Scientist: The target is the copper ABC transporter substrate-binding protein from Rouxiella aceris.

Target sequence: MRRLIQVALIACSLTTIFSVQAAEQAASSAAQQQLVQAQGVVKEIDYQNSKVSIAHQAIPAISWPAMTMRFTFASASQLSAIKVGDQVNFSFVQQGPLAVLKNIAVKN

Starting minibinder: SEEDIKTLKRLLKILEQFAEVFESGKKASKDVLQNFENFLQAFVKTIKRLKGDKEVREKFEKKAERFKRIYKRVKNSS

In silico complex, binder last:
């Protein structure tokens, strides 16, 4: 309890909401948007719909098996050095059914 | 194994979130439907690894069959 209050005081000037249940919901929402690190092979890039398909290895940290997923990217510039068939290190946030790509780079 | 059960619980939570979106009446994009299929395939594959505990496997298999029906329904109306 007290460590959460101290972290909130350090992290955000908007923490005047300690008396509001919204602070608890905001912290919970932030925790659900945890950044996930993964590795895989790029299978398809759909620039028209801003999607990249990656066949990723198992992700033990979140107990996910190896599978292919479609990730949403914010800008085509994130993929400027990426080609179909590349092995990549990448990070994403799972927001319910939506997987949002955060970072991606060619591995080797 | 215990790791497979943990994986099934994680995949189940995600599949239920997809089902909530489909039940809300909102249009499912082709990419959302494709990811639902991908998670469902992973779920089914992981269930098959649970050989040796019939009661637990049957429980997850019933959930998988429900998700398969949802997938077919949404795919046919898309």
């Amino acid at each position: 309890m007290r460590r959460l209050i101290q972290v909130a005081l350090i992290a955000c000037s908007l923490t005047t909401i300690f008396s509001v249940q919204a602070a608890e919901q905001a912290a919970s929402s932030a925790a659900q948007q945890q950044l996930v690190q993964a590795q895989g092979v790029v299978k398809e890039i759909d620039y028209q719909n801003s999607k990249v398909s990656i066949a990723h290895q198992a992700i033990p940290a979140i107990s996910w098996p190896a599978m292919t997923m479609r990730f949403t990217f914010a800008s085509a510039s994130q993929l400027s050095a990426i080609k179909v068939g590349d092995q990549v290190n990448f990070s994403f946030v799972q927001q319910g059914p939506l997987a949002v790509l955060k970072n991606i780079a060619v591995k080797n | 194994s215990e790791e497979d059960i943990k994986t099934l619980k994680r995949l189940l939570k995600i599949l239920e979130q997809f089902a909530e979106v489909f039940e809300s009446g909102k249009k499912a994009s082709k990419d959302v439907l494709q990811n639902f299929e991908n998670f469902l395939q992973a779920f089914v594959k992981t269930i098959k690894r649970l050989k040796g505990d019939k009661e637990v496997r049957e429980k997850f298999e019933k959930k998988a069959e429900r998700f398969k029906r949802i997938y077919k329904r949404v795919k046919n109306s898309s």

Colleague: All structures and binding effects here are computed predictions rather than measurements.

Scientist: Does Asp31Glu disrupt the binder's association with the target?

Colleague: Yes, severe disruption is predicted. Asp31, in the binder's second helix, lies against the target's Lys51 and forms a salt bridge with its Arg70. With glutamate, no reliable complex emerges. The charge is the same, so the extra length may be the problem. The starting design remains our reference.

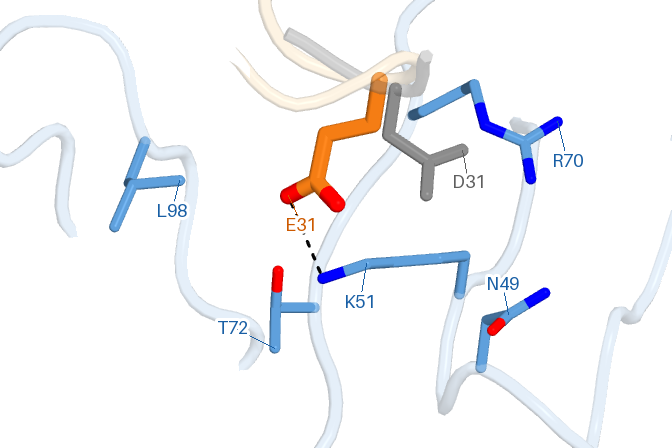
Asp31Glu near the target's Lys51 and Arg70, with the old side chain gray, the new one orange and target residues blue. Each close-up shows one of several predicted models, with close polar atoms joined by dashes; a bond that most other predictions lack is treated as absent in the text.

Scientist: True or false: relative to the reference, Thr7His + Arg10Trp + Asn38Gln would favor binding.

Colleague: False; predicted binding falls sharply, and the binder's placement becomes uncertain. In the reference, first-helix Thr7 and Arg10 hydrogen-bond to the target backbone at Ser63 and Ile62, while second-helix Asn38 does so at Thr68. Bulkier replacements could spoil those bonds, but we can't single out one change.

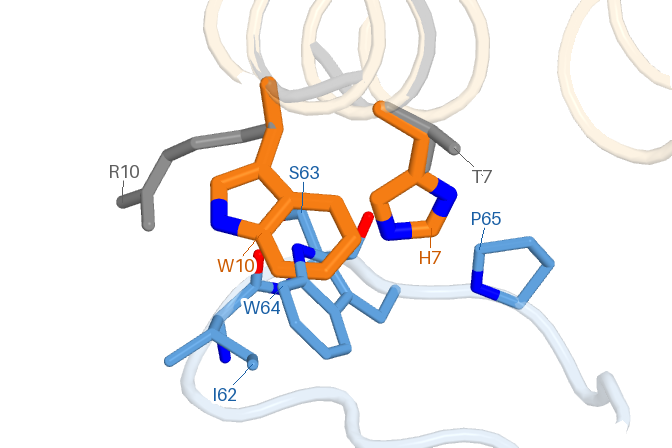
Thr7His and Arg10Trp laid onto the earlier pose, beside the target's Ile62, Ser63 and Pro65.

Scientist: Is Ala42Val expected to be affinity-enhancing or affinity-reducing?

Colleague: Expected to be reducing. Ala42, in the second helix, only grazes the target's Pro65 and Met67. Valine presses against Pro65, and the binder's Arg10 gains contact with target Ser63, but its Thr7 stops packing there and its Gln17 leaves target Gly96. The added bulk may nudge the binder out of place.

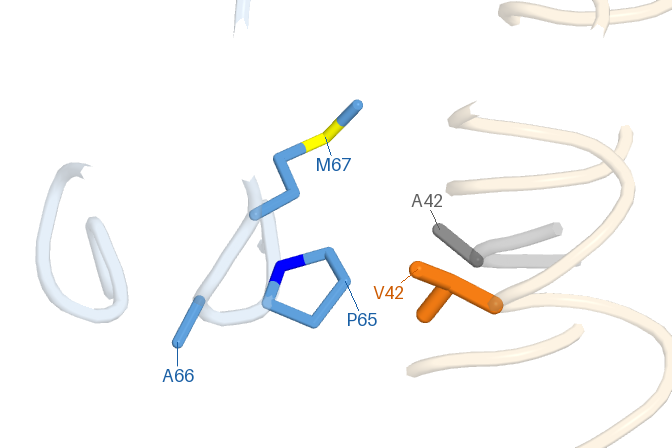
Ala42Val beside the target's Pro65 and Met67.

Scientist: Does Asn38Ser reduce binding?

Colleague: No, it greatly increases predicted binding. Serine keeps the hydrogen bond to the backbone of Thr68, on a target strand, and the binder's Gln34 gains one to target Arg70. A shorter polar side chain may let the second helix settle better against that strand. This becomes the reference.

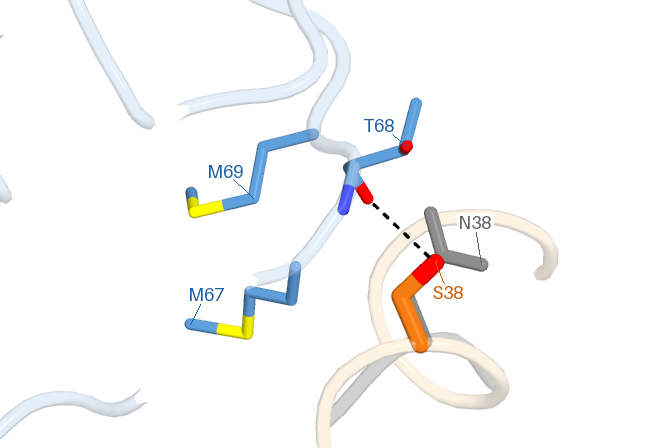
Asn38Ser next to the target's Met67, Thr68 and Met69.

Scientist: I'm tempted to drop Gln34Arg from the panel. Would that mean missing a better binder?

Colleague: No, it is predicted to bind about the same. Arginine at this second-helix position still rests on the target's Arg70, but trades the hydrogen bond for a salt bridge with target Glu44. It also brings positive charge close to Arg70, so gains and costs may cancel. Gln34 stays.

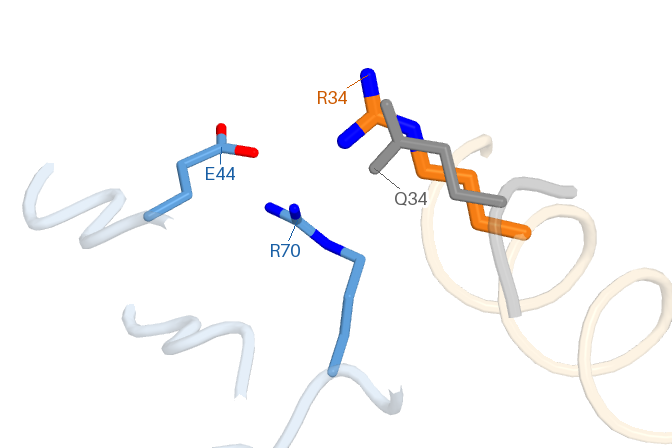
Gln34Arg with the target's Glu44 and Arg70.

Scientist: Does Phe18Met disrupt association?

Colleague: Yes, predicted association weakens. Phe18, in the first helix, sits against Pro97 in a target loop. Methionine reaches that proline too, but the neighboring Gln17 loses its contact with target Gly96. Perhaps the flexible chain supports this part of the interface less well than the ring.

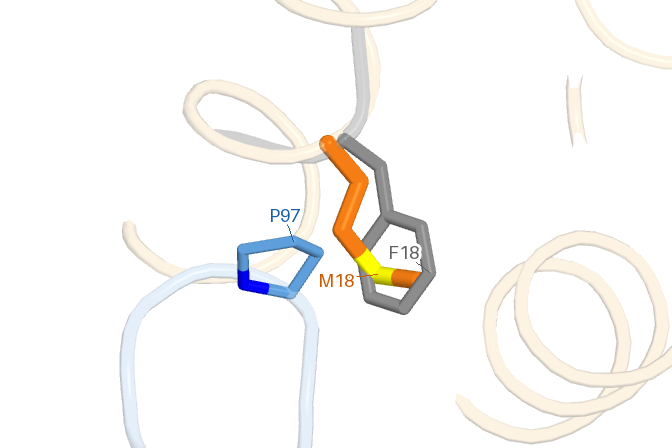
Phe18Met against the target's Pro97.

Scientist: True or false: the Phe18Thr candidate would bind better than the reference.

Colleague: False; it is predicted to bind much worse. Threonine still touches the target's Pro97, as the binder's Val32 now does, and Asp31 gains a salt bridge to target Lys51. However, the binder's Gln17 comes off Gly96 and its Asn35 stops packing on Arg70. A small polar residue probably covers the proline's nonpolar ring poorly.

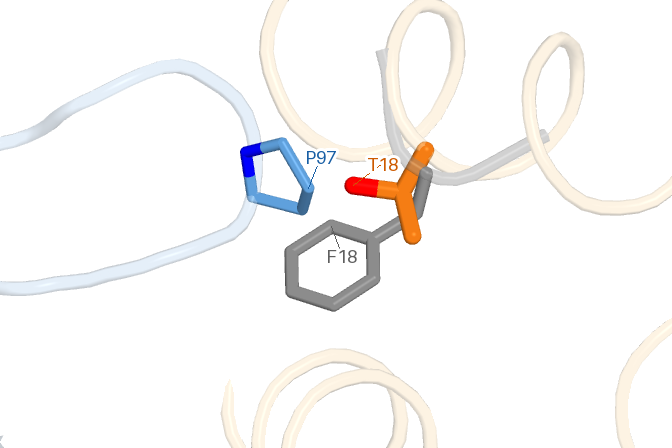
Phe18Thr against the target's Pro97.

Scientist: Should we expect Leu11His to enhance or reduce affinity?

Colleague: Expect a large reduction. Leu11, in the first helix, makes a hydrophobic contact with the target's Pro65, and with histidine the prediction finds no dependable binding arrangement. A polar, rigid ring is probably ill suited to that spot.

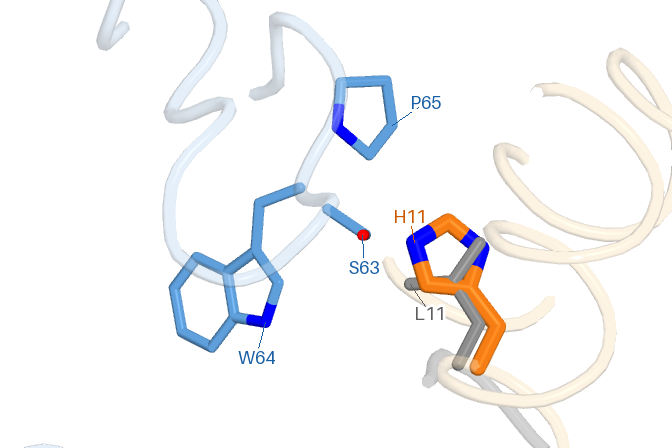
Leu11His by the target's Ser63, Trp64 and Pro65.

Scientist: Does Leu11Met + Asp31Asn + Phe39Tyr reduce binding?

Colleague: Yes, predicted binding drops steeply, leaving no trustworthy pose. Asparagine lacks the charge that pairs with the target's Arg70, and methionine alters the side chain facing its Pro65. Tyrosine adds a hydroxyl where second-helix Phe39 meets a hydrophobic patch formed by target Trp64, Met67 and Met69. Any of these could contribute.

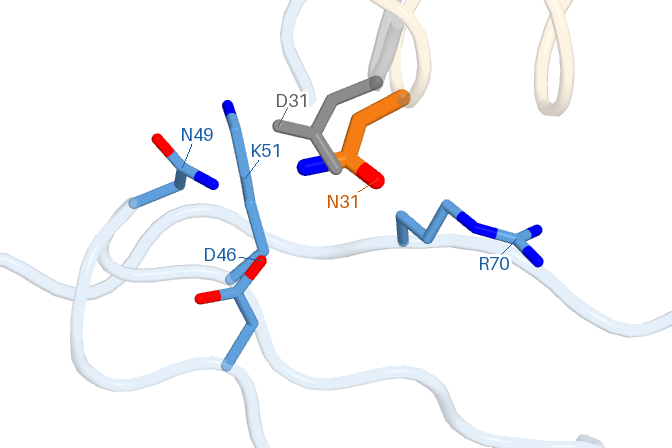
Asp31Asn near the target's Asn49, Lys51 and Arg70.

Scientist: If I skip Phe18Val, do I miss a better binder?

Colleague: No, skip it; predicted binding declines. Valine maintains contact with the target's Pro97, while the binder's Val32 joins it there and Asn35 reaches target Met69. Yet Gln17 again loses Gly96. Being nonpolar seems insufficient at position 18, so size and shape probably matter too.

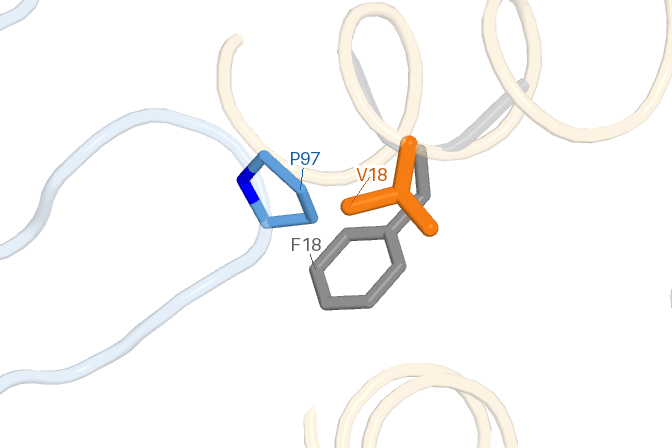
Phe18Val at the target's Pro97, with the old binder laid onto the new pose.

Scientist: Does Thr7Val + Arg10Gln + Ala42Gly disrupt association?

Colleague: Yes, the modelled association is weaker. Valine still lies against the target's Ser63 and Pro65, but has no hydroxyl to bond with the Ser63 backbone. Glutamine touches Ser63 where arginine touched Ile62, and glycine, which tends to loosen helices, only brushes Pro65. The binder shifts, and its Gln17 leaves Gly96. The lost hydrogen bond is a plausible cause, though it isn't tested alone.

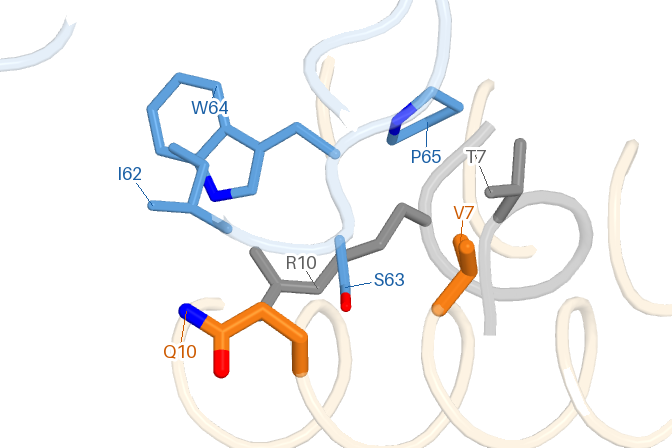
Thr7Val and Arg10Gln along the target's Ile62, Ser63 and Pro65.

Scientist: True or false: Asp31Thr would favor binding over the reference.

Colleague: False; it is predicted to disfavor binding strongly. Threonine remains against the target's Lys51 and Arg70, but the salt bridge is gone. Farther away, the binder's Thr7 loses its hydrogen bond and Gln17 its Gly96 contact. Taken with the glutamate result, this suggests the site needs both negative charge and short reach.

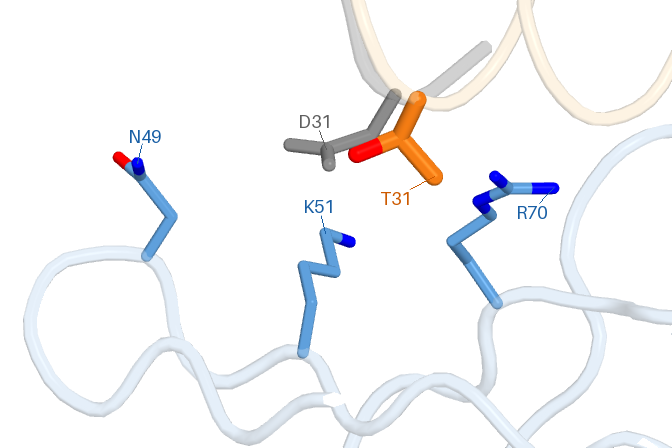
Asp31Thr beside the target's Lys51 and Arg70.

Scientist: Is Ala42Lys expected to raise or lower affinity?

Colleague: Expected to lower it greatly, with no convincing complex predicted. A long, charged side chain replaces a methyl group close to the target's nonpolar Pro65 and Met67. Since valine also fares worse than alanine, space there is probably limited.

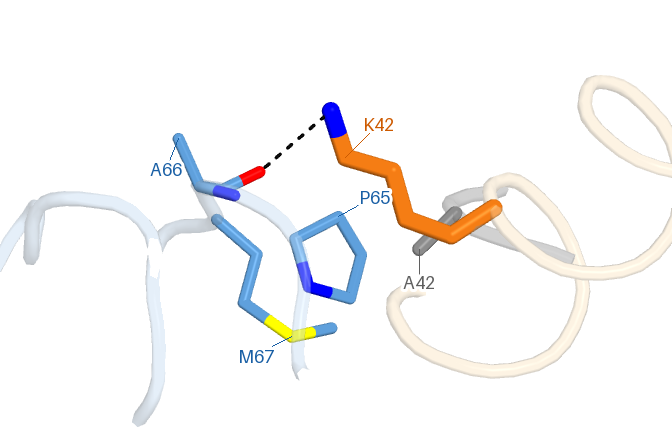
Ala42Lys near the target's Pro65, Ala66 and Met67.

Scientist: Does Val21Ser reduce binding?

Colleague: No, predicted binding holds. Val21, in the first helix, touches the target's Pro97, and serine does likewise. This position seems less dependent on hydrophobic bulk than position 18. With no clear gain, the reference keeps valine.

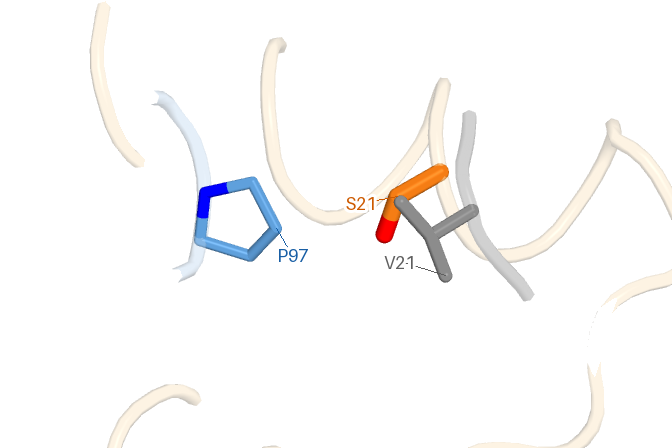
Val21Ser beside the target's Pro97.

Scientist: I'm inclined to leave out Ile14Asn + Gln34Asp + Phe39Ser. Would I be passing over a better binder?

Colleague: No, leave it out; predicted binding is far poorer. First-helix Ile14 packs against the target's Trp64, whereas asparagine only skims Trp64 and Gln94. Serine gives up Phe39's hold on the hydrophobic patch, retaining just a faint touch on Met67, and the binder's Thr7 loses its hydrogen bond. Aspartate does form a salt bridge with target Arg70, but the lost nonpolar packing probably outweighs it.

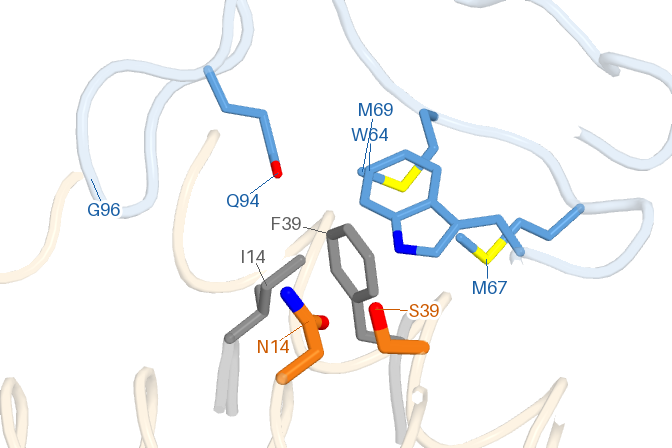
Phe39Ser and Ile14Asn around the target's Trp64, Met67, Met69 and Gln94.

Scientist: Does Leu11His + Phe18Val + Ala42Ser disrupt association?

Colleague: Yes, badly, according to the prediction, which cannot place the binder with confidence. The changes affect side chains facing the target's Pro65, Pro97 and Met67. Leu11His alone has a similar effect and Phe18Val alone is unfavorable, so this tells us little about serine at 42.

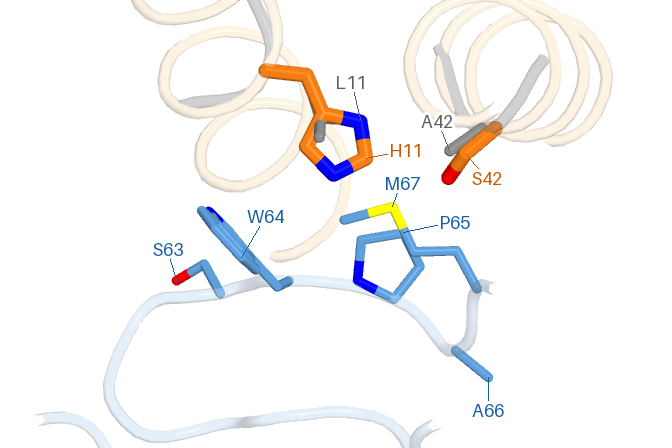
Leu11His and Ala42Ser laid onto the earlier pose, near the target's Trp64, Pro65 and Met67.

Scientist: True or false: relative to the reference, Gln17Phe + Phe18Leu + Phe39Leu would favor binding.

Colleague: True; predicted binding improves. Phenylalanine at 17 covers the target's Pro97 as well as Gly96. Leu18 keeps the Pro97 contact, and Leu39 still meets Trp64, Met67 and Met69. The binder's Leu11 also reaches Trp64, its Ile14 reaches Gln94 and its Val32 reaches Pro97. Smaller leucines may let the helices nestle closer while the new ring covers the loop, but the credit belongs to the combination. This becomes the reference.

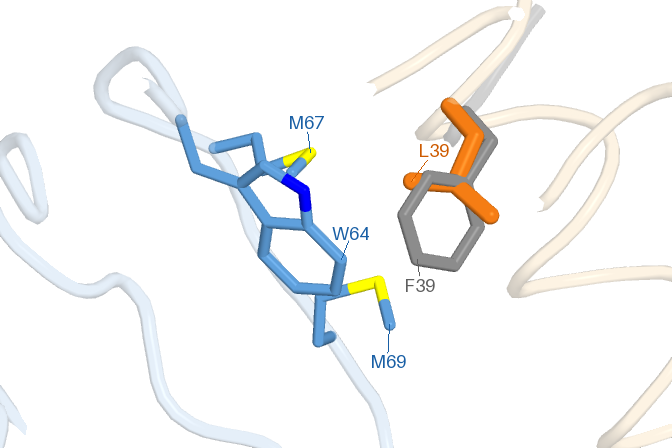
Phe39Leu against the target's Trp64, Met67 and Met69.

Scientist: Which design is best overall?

Colleague: That one, carrying Gln17Phe + Phe18Leu + Asn38Ser + Phe39Leu. Its modelled interface is confident, and it is predicted to bind far better than the starting design.

Final sequence: SEEDIKTLKRLLKILEFLAEVFESGKKASKDVLQNFESLLQAFVKTIKRLKGDKEVREKFEKKAERFKRIYKRVKNSS

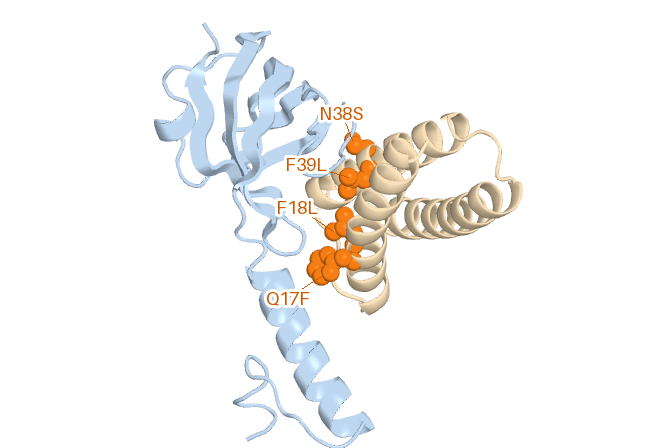
The whole final complex, with the target pale blue, the binder pale orange and the side chains that differ from the start as orange spheres.

Scientist: So what does this target want from a binder?

Colleague: The predictions favor hydrophobic side chains at binder positions 11, 14 and 39, covering the target's Trp64, Pro65, Met67 and Met69. Over its Gly96 and Pro97, they favor a sizeable nonpolar residue at 18, with Phe17 and Leu18 doing best in company with Leu39.

Short polar side chains suit the other main contacts: Asp31 for the salt bridge to Arg70, Ser38 for the Thr68 backbone and probably Thr7 for the Ser63 backbone. Gln34 and Asn35 add hydrogen bonds at Arg70, although 34 tolerates arginine, just as 21 tolerates serine.

The predictions argue against lengthening or neutralizing Asp31, adding bulk at Ala42, or putting polar residues at 11 and 18. The same caution probably applies at 14 and 39, where the evidence comes only from combined changes.